# Fitting a nanobody to an HPr family protein

The binder covers a largely helical surface of an HPr family phosphocarrier protein from Myxococcia. Nonpolar side chains lie along these helices, with polar and charged residues around them and in the adjoining loops.

Target sequence: MTEEDPEPPNRNASDCQQVFSVGWVRGLHLRPVKQIVQIAKSFQSKITLIKDGKEANGKSPMSILMLESPAHTEILVRASGEDAEAAVLAVGAIIEARK

Starting nanobody: QVQLVESGGGLVQAGGSLRLSCAASGRNFIPLFMGWFRQAQGKEREFVATIIWRVDKIYYTNSVKGRFTISRDDATNTVYLQMNSLKPEDTAIYYCAALVTLIPPGSRDGDVPLYWGQGTQVTVSS

In silico complex, binder last:
């Protein structure tokens, strides 16, 4: 028997993550970052963007800019909370825009 | 350039139903995301329901699953929220939100604006 619970305690959208490719020709510059932050703040979930192991708070424009994400960069969007699935997809839609 | 017009709010007794609608009007845009958020008095705005437009995927916050149904009409770029089995805790201003891609001319990298409606009040009395 492993030390972990054999049945996960949370099968609902408490945690969700998906990889998105940056579609913006100039990368995640201030304009897409502001849009990401604006929609992210409308969700209750904690939202994290991850590039190459570096983490950014999805509700902080400066945090996201510090990732320095040019076009075609793969960004893992992770969210935890009641609305995590919708949050991941809304943020991901912005990341992938203008492919 | 895009306007969102909500309608259908009102006062209803607990257990009742309301249907909200939100029409996105304007030219030269494609919706990416249309959905509903709500804000109760003294609280932060919270997600309710959305359609990811291109793939027709639908998501709900857990507190409304099984009671609310979101739907769309592609001909009019309209999203609806059917709210059944309403509870006093559903009382809030309901806002429509739309994330769109603007189409030429002037559509360049960065032209993915987010629009909000003015809100429609939903009040559920016991």
């Amino acid at each position: 028997m492993t030390e972990e619970d054999p049945e996960p305690p949370n099968r609902n959208a408490s945690d969700c993550q998906q990889v998105f490719s940056v579609g913006w020709v100039r990368g995640l510059h201030l304009r897409p970052v502001k849009q990401i932050v604006q929609i992210a703040k409308s969700f209750q979930s904690k939202i994290t963007l991850i590039k190459d192991g570096k983490e950014a708070n999805g509700k902080s424009p400066m945090s996201i800019l510090m990732l320095e994400s040019p076009a075609h960069t793969e960004i893992l969007v992770r969210a935890s909370g009641e609305d995590a699935e919708a949050a991941v997809l809304a943020v991901g839609a912005i990341i992938e825009a203008r492919k | 350039q895009v306007q969102l017009v909500e309608s259908g709010g009102g006062l209803v007794q607990a257990g009742g139903s309301l249907r909200l609608s939100c029409a996105a009007s304007g030219r030269n845009f494609i919706p990416l995301f249309m959905g509903w958020f709500r804000q109760a008095q003294g609280k932060e705005r919270e997600f309710v329901a959305t359609i990811i437009w291109r793939v027709d995927k639908i998501y709900y916050t857990n507190s409304v699953k099984g009671r609310f149904t979101i739907s769309r009409d592609d001909a009019t770029n309209t999203v609806y929220l059917q709210m059944n089995s309403l509870k006093p805790e559903d009382t809030a201003i309901y806002y429509c939100a739309a994330l769109v891609t603007l189409i030429p001319p002037g559509s360049r990298d960065g032209d993915v604006p987010l629009y909000w409606g003015q809100g429609t009040q939903v009040t559920v009395s016991s």

Numbering runs sequentially along each chain, not by an antibody scheme. All structures and outcomes here are model predictions, and experiments might show otherwise.

At the outset, the nanobody's framework lies against target S42 and F43, CDR1 touches I39 and A90, CDR2 meets L89, and CDR3 reaches W24 and Q35. Each mutant alters the incumbent, the best binder so far, and is compared with it.

## 1. V112S

V112S, in CDR3, comes out ahead in the prediction and becomes the incumbent. Valine packs against target W24 and A97 and hydrogen-bonds to Q35 through its backbone. Serine gives up the packing but still bonds to Q35, while binder L114 shifts its packing from target Q38 to Q35. A small polar residue seems to suit this amide neighbour.

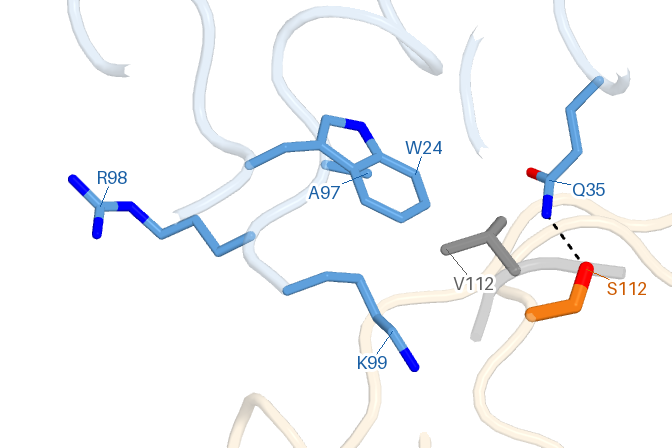
V112S beside target W24, Q35 and A97, with the old side chain gray, the new one orange and target residues blue. Only one of the repeated predictions is pictured each time, with dashes for its possible hydrogen bonds; the discussion ignores those that don't recur across predictions.

## 2. S112V and P113D

Together, S112V and P113D come out behind in the prediction. The restored valine regains target W24 and A97 but loses the bond to Q35. Proline rests against target W24, Q35, A97 and K99, whereas aspartate only grazes Q35, and the pose shifts. Undoing the serine probably contributes, but the aspartate's share is unknown.

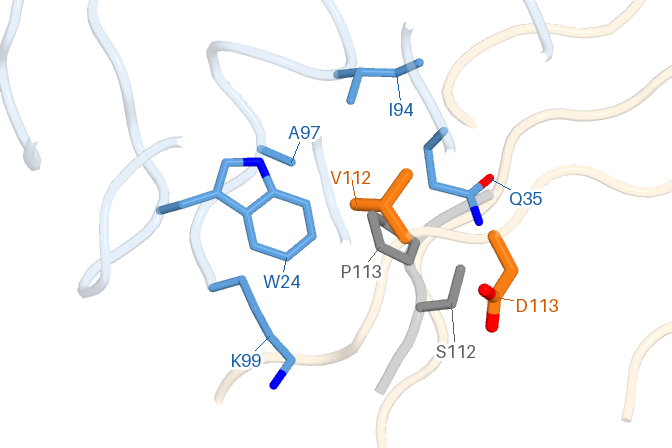
S112V and P113D with target W24, Q35, I94, A97 and K99.

## 3. L99F

With L99F in CDR3, the mutant comes out far ahead in the prediction and takes over as incumbent. Leucine touches target A93 and I94; phenylalanine keeps both and reaches A97. Binder F33 also gains A93 and I94. Alanines leave room for bulky partners, so the two rings plausibly cover this nonpolar helix face more completely.

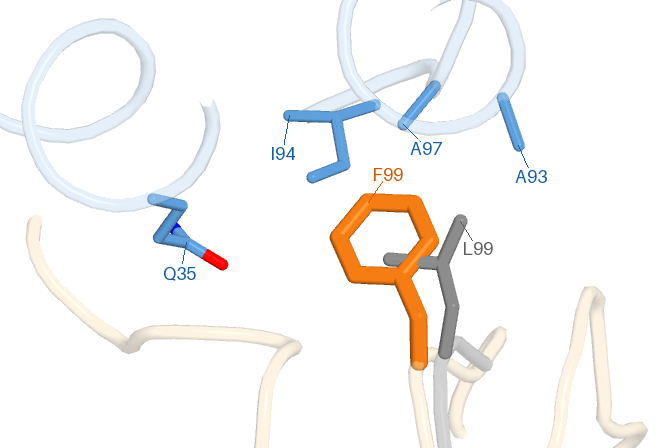
L99F with target Q35, A93, I94 and A97.

## 4. D111V

D111V, in CDR3, leaves the prediction about level, so aspartate stays. In this incumbent it scarcely reaches target R31, while valine packs against R31 and W24. The added contact brings no evident benefit.

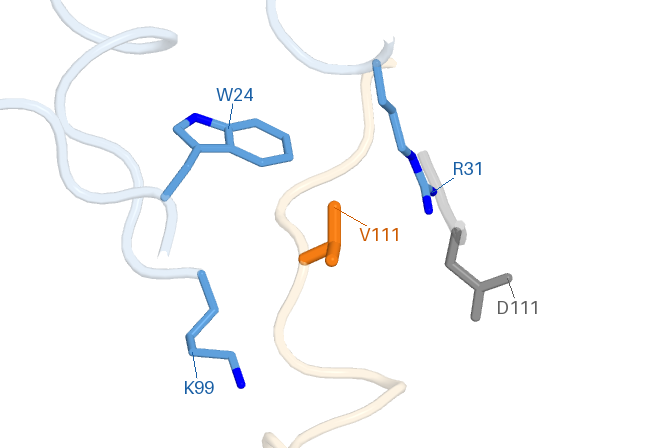
D111V near target W24, R31 and K99, with the old binder laid onto the new pose.

## 5. F33L

The CDR1 mutation F33L falls far behind in the prediction. Phenylalanine spans target I39, A90, A93 and I94, but leucine retains only A90. Binder L114 also loses its backbone bond to target Q35. Hydrophobicity alone appears insufficient without the ring's breadth.

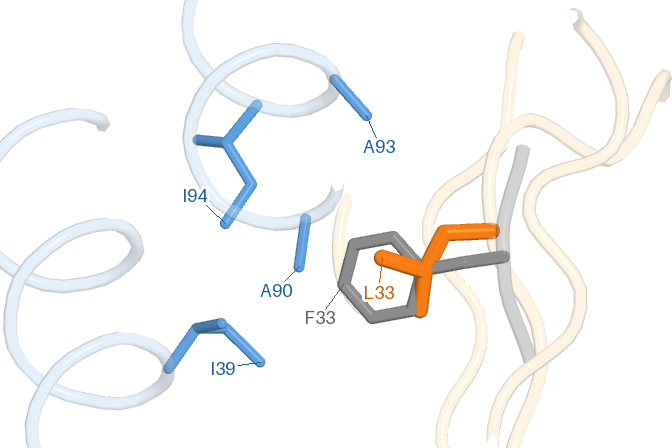
F33L with target I39, A90, A93 and I94.

## 6. L102H

The prediction puts L102H, in CDR3, behind the incumbent. Leucine has no consistent target partner, and histidine merely brushes target K99. Binder D111 gains a backbone bond to that lysine, but binder F33 loses target I94, and binder R54 loses its salt bridge to target E96. The cost may therefore be indirect.

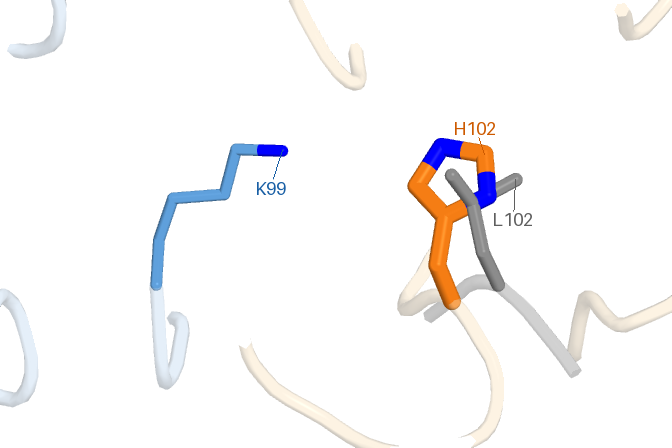
L102H with target K99.

## 7. D109P and P113Y

The CDR3 pair D109P and P113Y comes out ahead in the prediction, and both mutations are carried forward. Proline at 109 surrenders a salt bridge with target R26 and only skims target K99. Position 113 moves from that lysine to target R31, where an aromatic ring can lie along the arginine. Binder D111 now packs against target K99, and binder S112 against target W24. The loop seems to settle differently, though neither mutation can be credited alone.

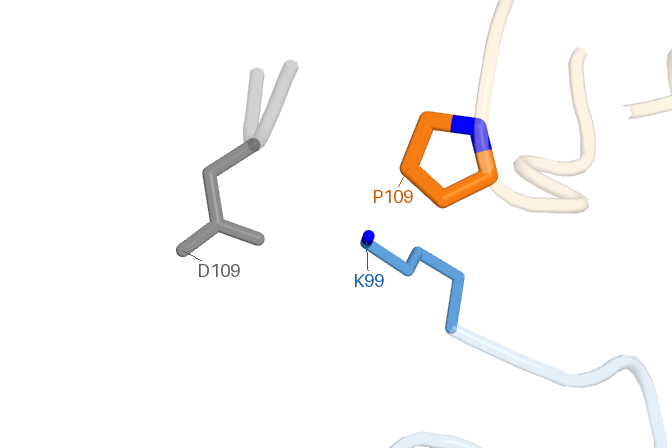
D109P near target K99, with the old binder laid onto the new pose.

## 8. G110E

G110E, in CDR3, finishes roughly even in the prediction and is not kept. Both glycine and glutamate make only glancing contact with target R98 and K99. Opposite charges are nearby, but no salt bridge forms.

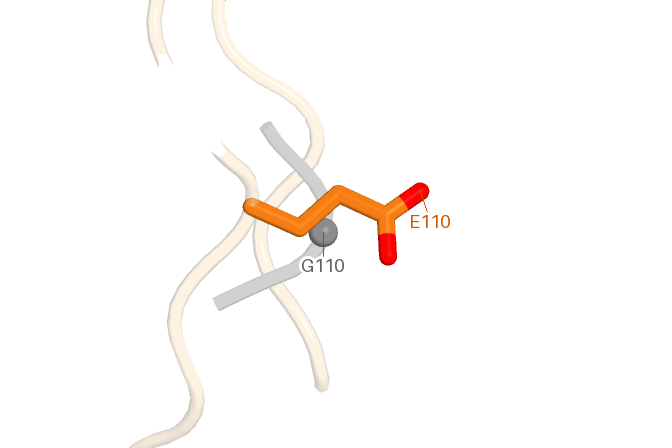
G110E, with no target residue close enough to be drawn.

## 9. F33M

F33M lands well behind in the prediction, by a large margin. Methionine holds target I39 and A90 but misses A93 and I94, and binder S112 loses its bonds to target R31 and R98. A flexible chain apparently cannot replace the broad, flat ring.

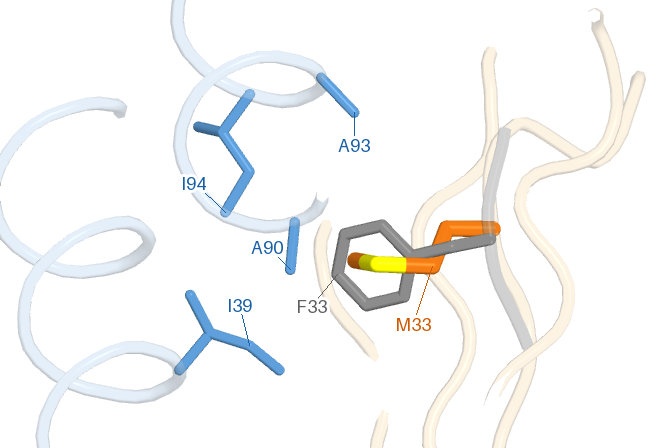
F33M with target I39, A90, A93 and I94.

## 10. F33S

For F33S, the predicted result is far behind the incumbent. All of phenylalanine's packing partners are lost, and serine meets target E85 in a different pose. This suggests the ring helps locate the whole nanobody.

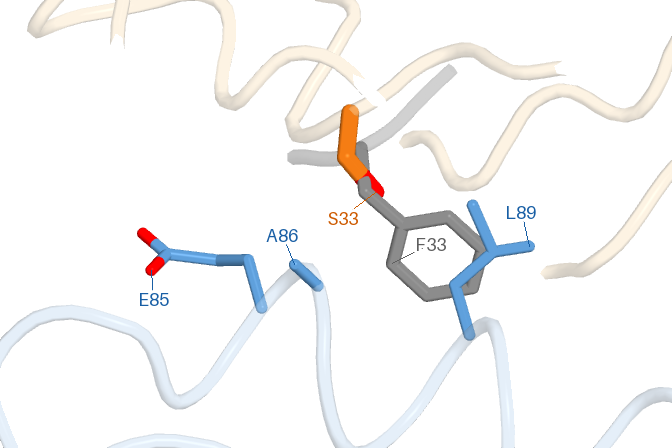
F33S with target E85, A86 and L89, the old binder laid onto the new pose.

## 11. D111K

D111K comes out behind in the prediction. In the present incumbent, aspartate forms a salt bridge with target R31 and packs against target K99; lysine keeps no lasting contact. Since neutral valine was tolerated in an earlier incumbent, repulsion from these basic residues may matter as much as the lost bridge.

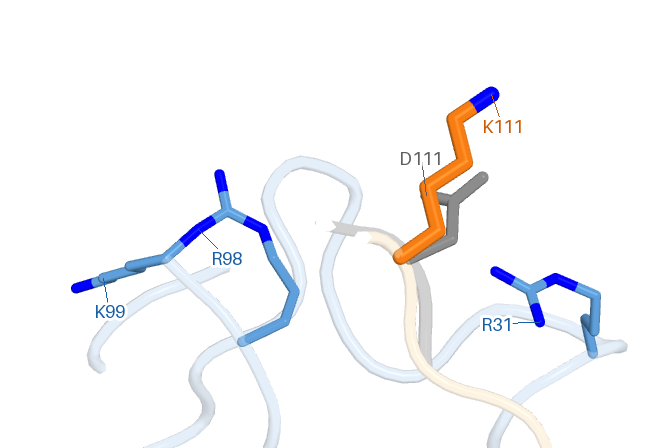
D111K with target R31, R98 and K99.

## 12. L114Q

The CDR3 mutation L114Q drops far behind in the prediction. Leucine packs against target Q35, Q38 and I39 while its backbone bonds to Q35. The mutant cannot be placed with confidence, so its contacts are unknown. A polar amide is probably a poor cover for I39.

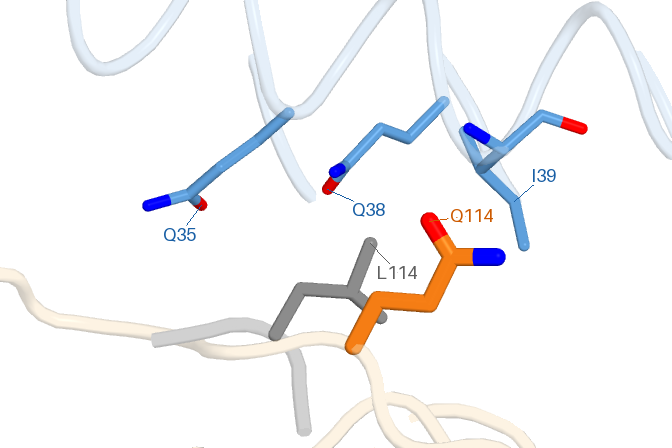
L114Q with target Q35, Q38 and I39.

## 13. L32Y

L32Y, in CDR1, comes out neither ahead nor behind in the prediction, and the incumbent stands. Tyrosine packs against target A93 and A97, which leucine hardly reaches, but binder F33 loses target I94. Gain and loss may cancel.

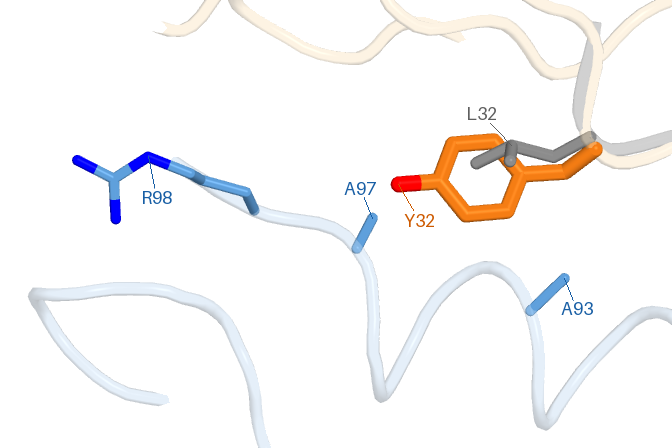
L32Y with target A93, A97 and R98.

## 14. F99D

F99D trails far behind in the prediction. Phenylalanine covers target A93, I94 and A97; aspartate instead hydrogen-bonds to target S60 and the backbone of M62, in another pose. Burying a charge on the original nonpolar patch would be costly, which likely explains the move.

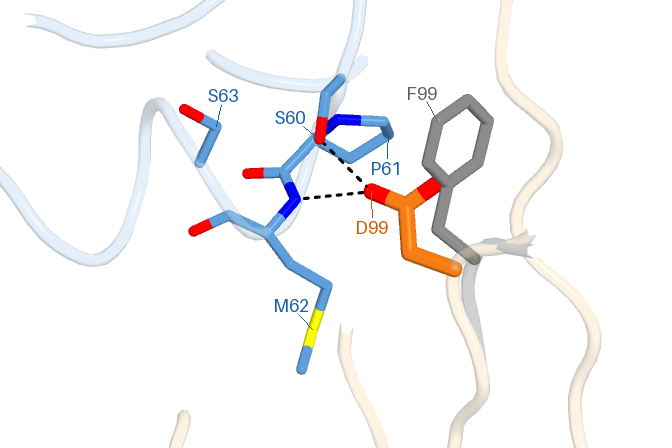
F99D with target S60, P61, M62 and S63, the old binder laid onto the new pose.

## 15. F33G

The prediction places F33G far behind. Glycine has no side chain to cover target I39, A90, A93 and I94, and no reliable pose emerges. As with leucine, methionine and serine, the missing ring is the likely cause.

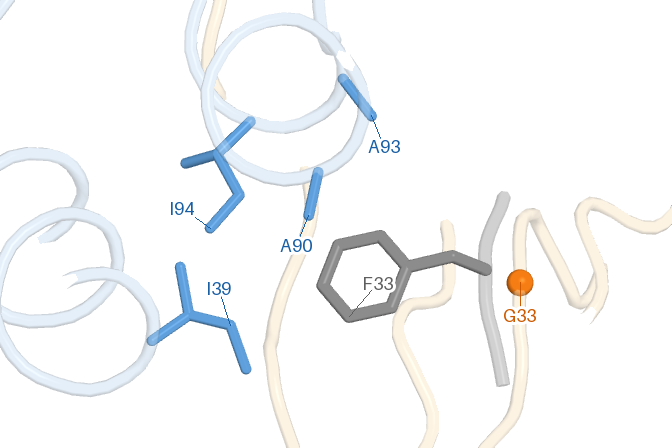
F33G with target I39, A90, A93 and I94, the mutant laid onto the earlier design's pose.

## 16. P31T and I52M

P31T in CDR1 and I52M in CDR2 jointly come out behind in the prediction. Neither residue at binder position 31 contacts the target consistently. Methionine keeps isoleucine's contact with target L89 and adds A90, but binder F33 loses target I94 and binder R54 loses target E96. L102H shows the same losses, though here the responsible mutation is unclear.

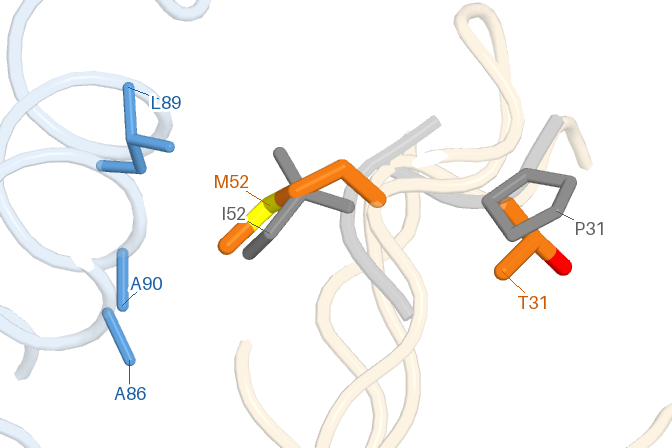
I52M and P31T with target A86, L89 and A90.

## What this target wants

The best design carries L99F, D109P, V112S and P113Y. It comes out far ahead of the start in the prediction, with a confidently modelled interface.

Final nanobody: QVQLVESGGGLVQAGGSLRLSCAASGRNFIPLFMGWFRQAQGKEREFVATIIWRVDKIYYTNSVKGRFTISRDDATNTVYLQMNSLKPEDTAIYYCAAFVTLIPPGSRPGDSYLYWGQGTQVTVSS

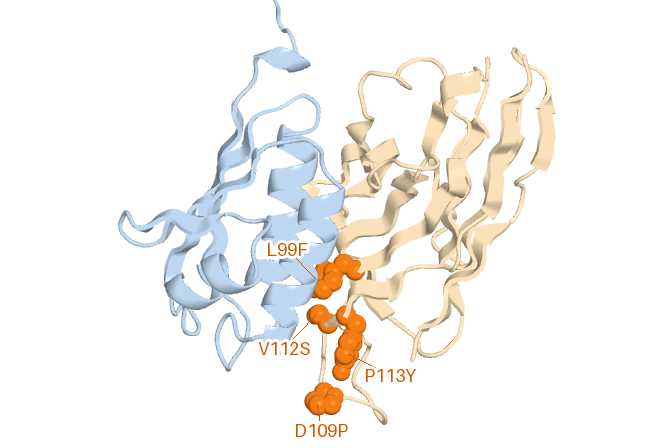
The final complex, with the target pale blue, the binder pale orange and side chains that differ from the start as orange spheres.

The predictions favor a hydrophobic centre: phenylalanines at binder 33 and 99 over target I39, A90, A93, I94 and A97, with leucine at 114 against Q35, Q38 and I39. Binder F37, F47, Y59 and W116 extend the interface, although their roles are untested.

At the edge, the predictions prefer serine to valine at binder 112, and favor proline at 109 with tyrosine at 113 as a pair. Aspartate at 111 complements target R31, and the salt bridge from binder R54 to target E96 appears worth preserving.

They disfavor smaller or nonaromatic residues at binder 33, a negative charge at 99, glutamine at 114 and a positive charge at 111. Extra contacts at 32 or 111 bring no predicted gain by themselves.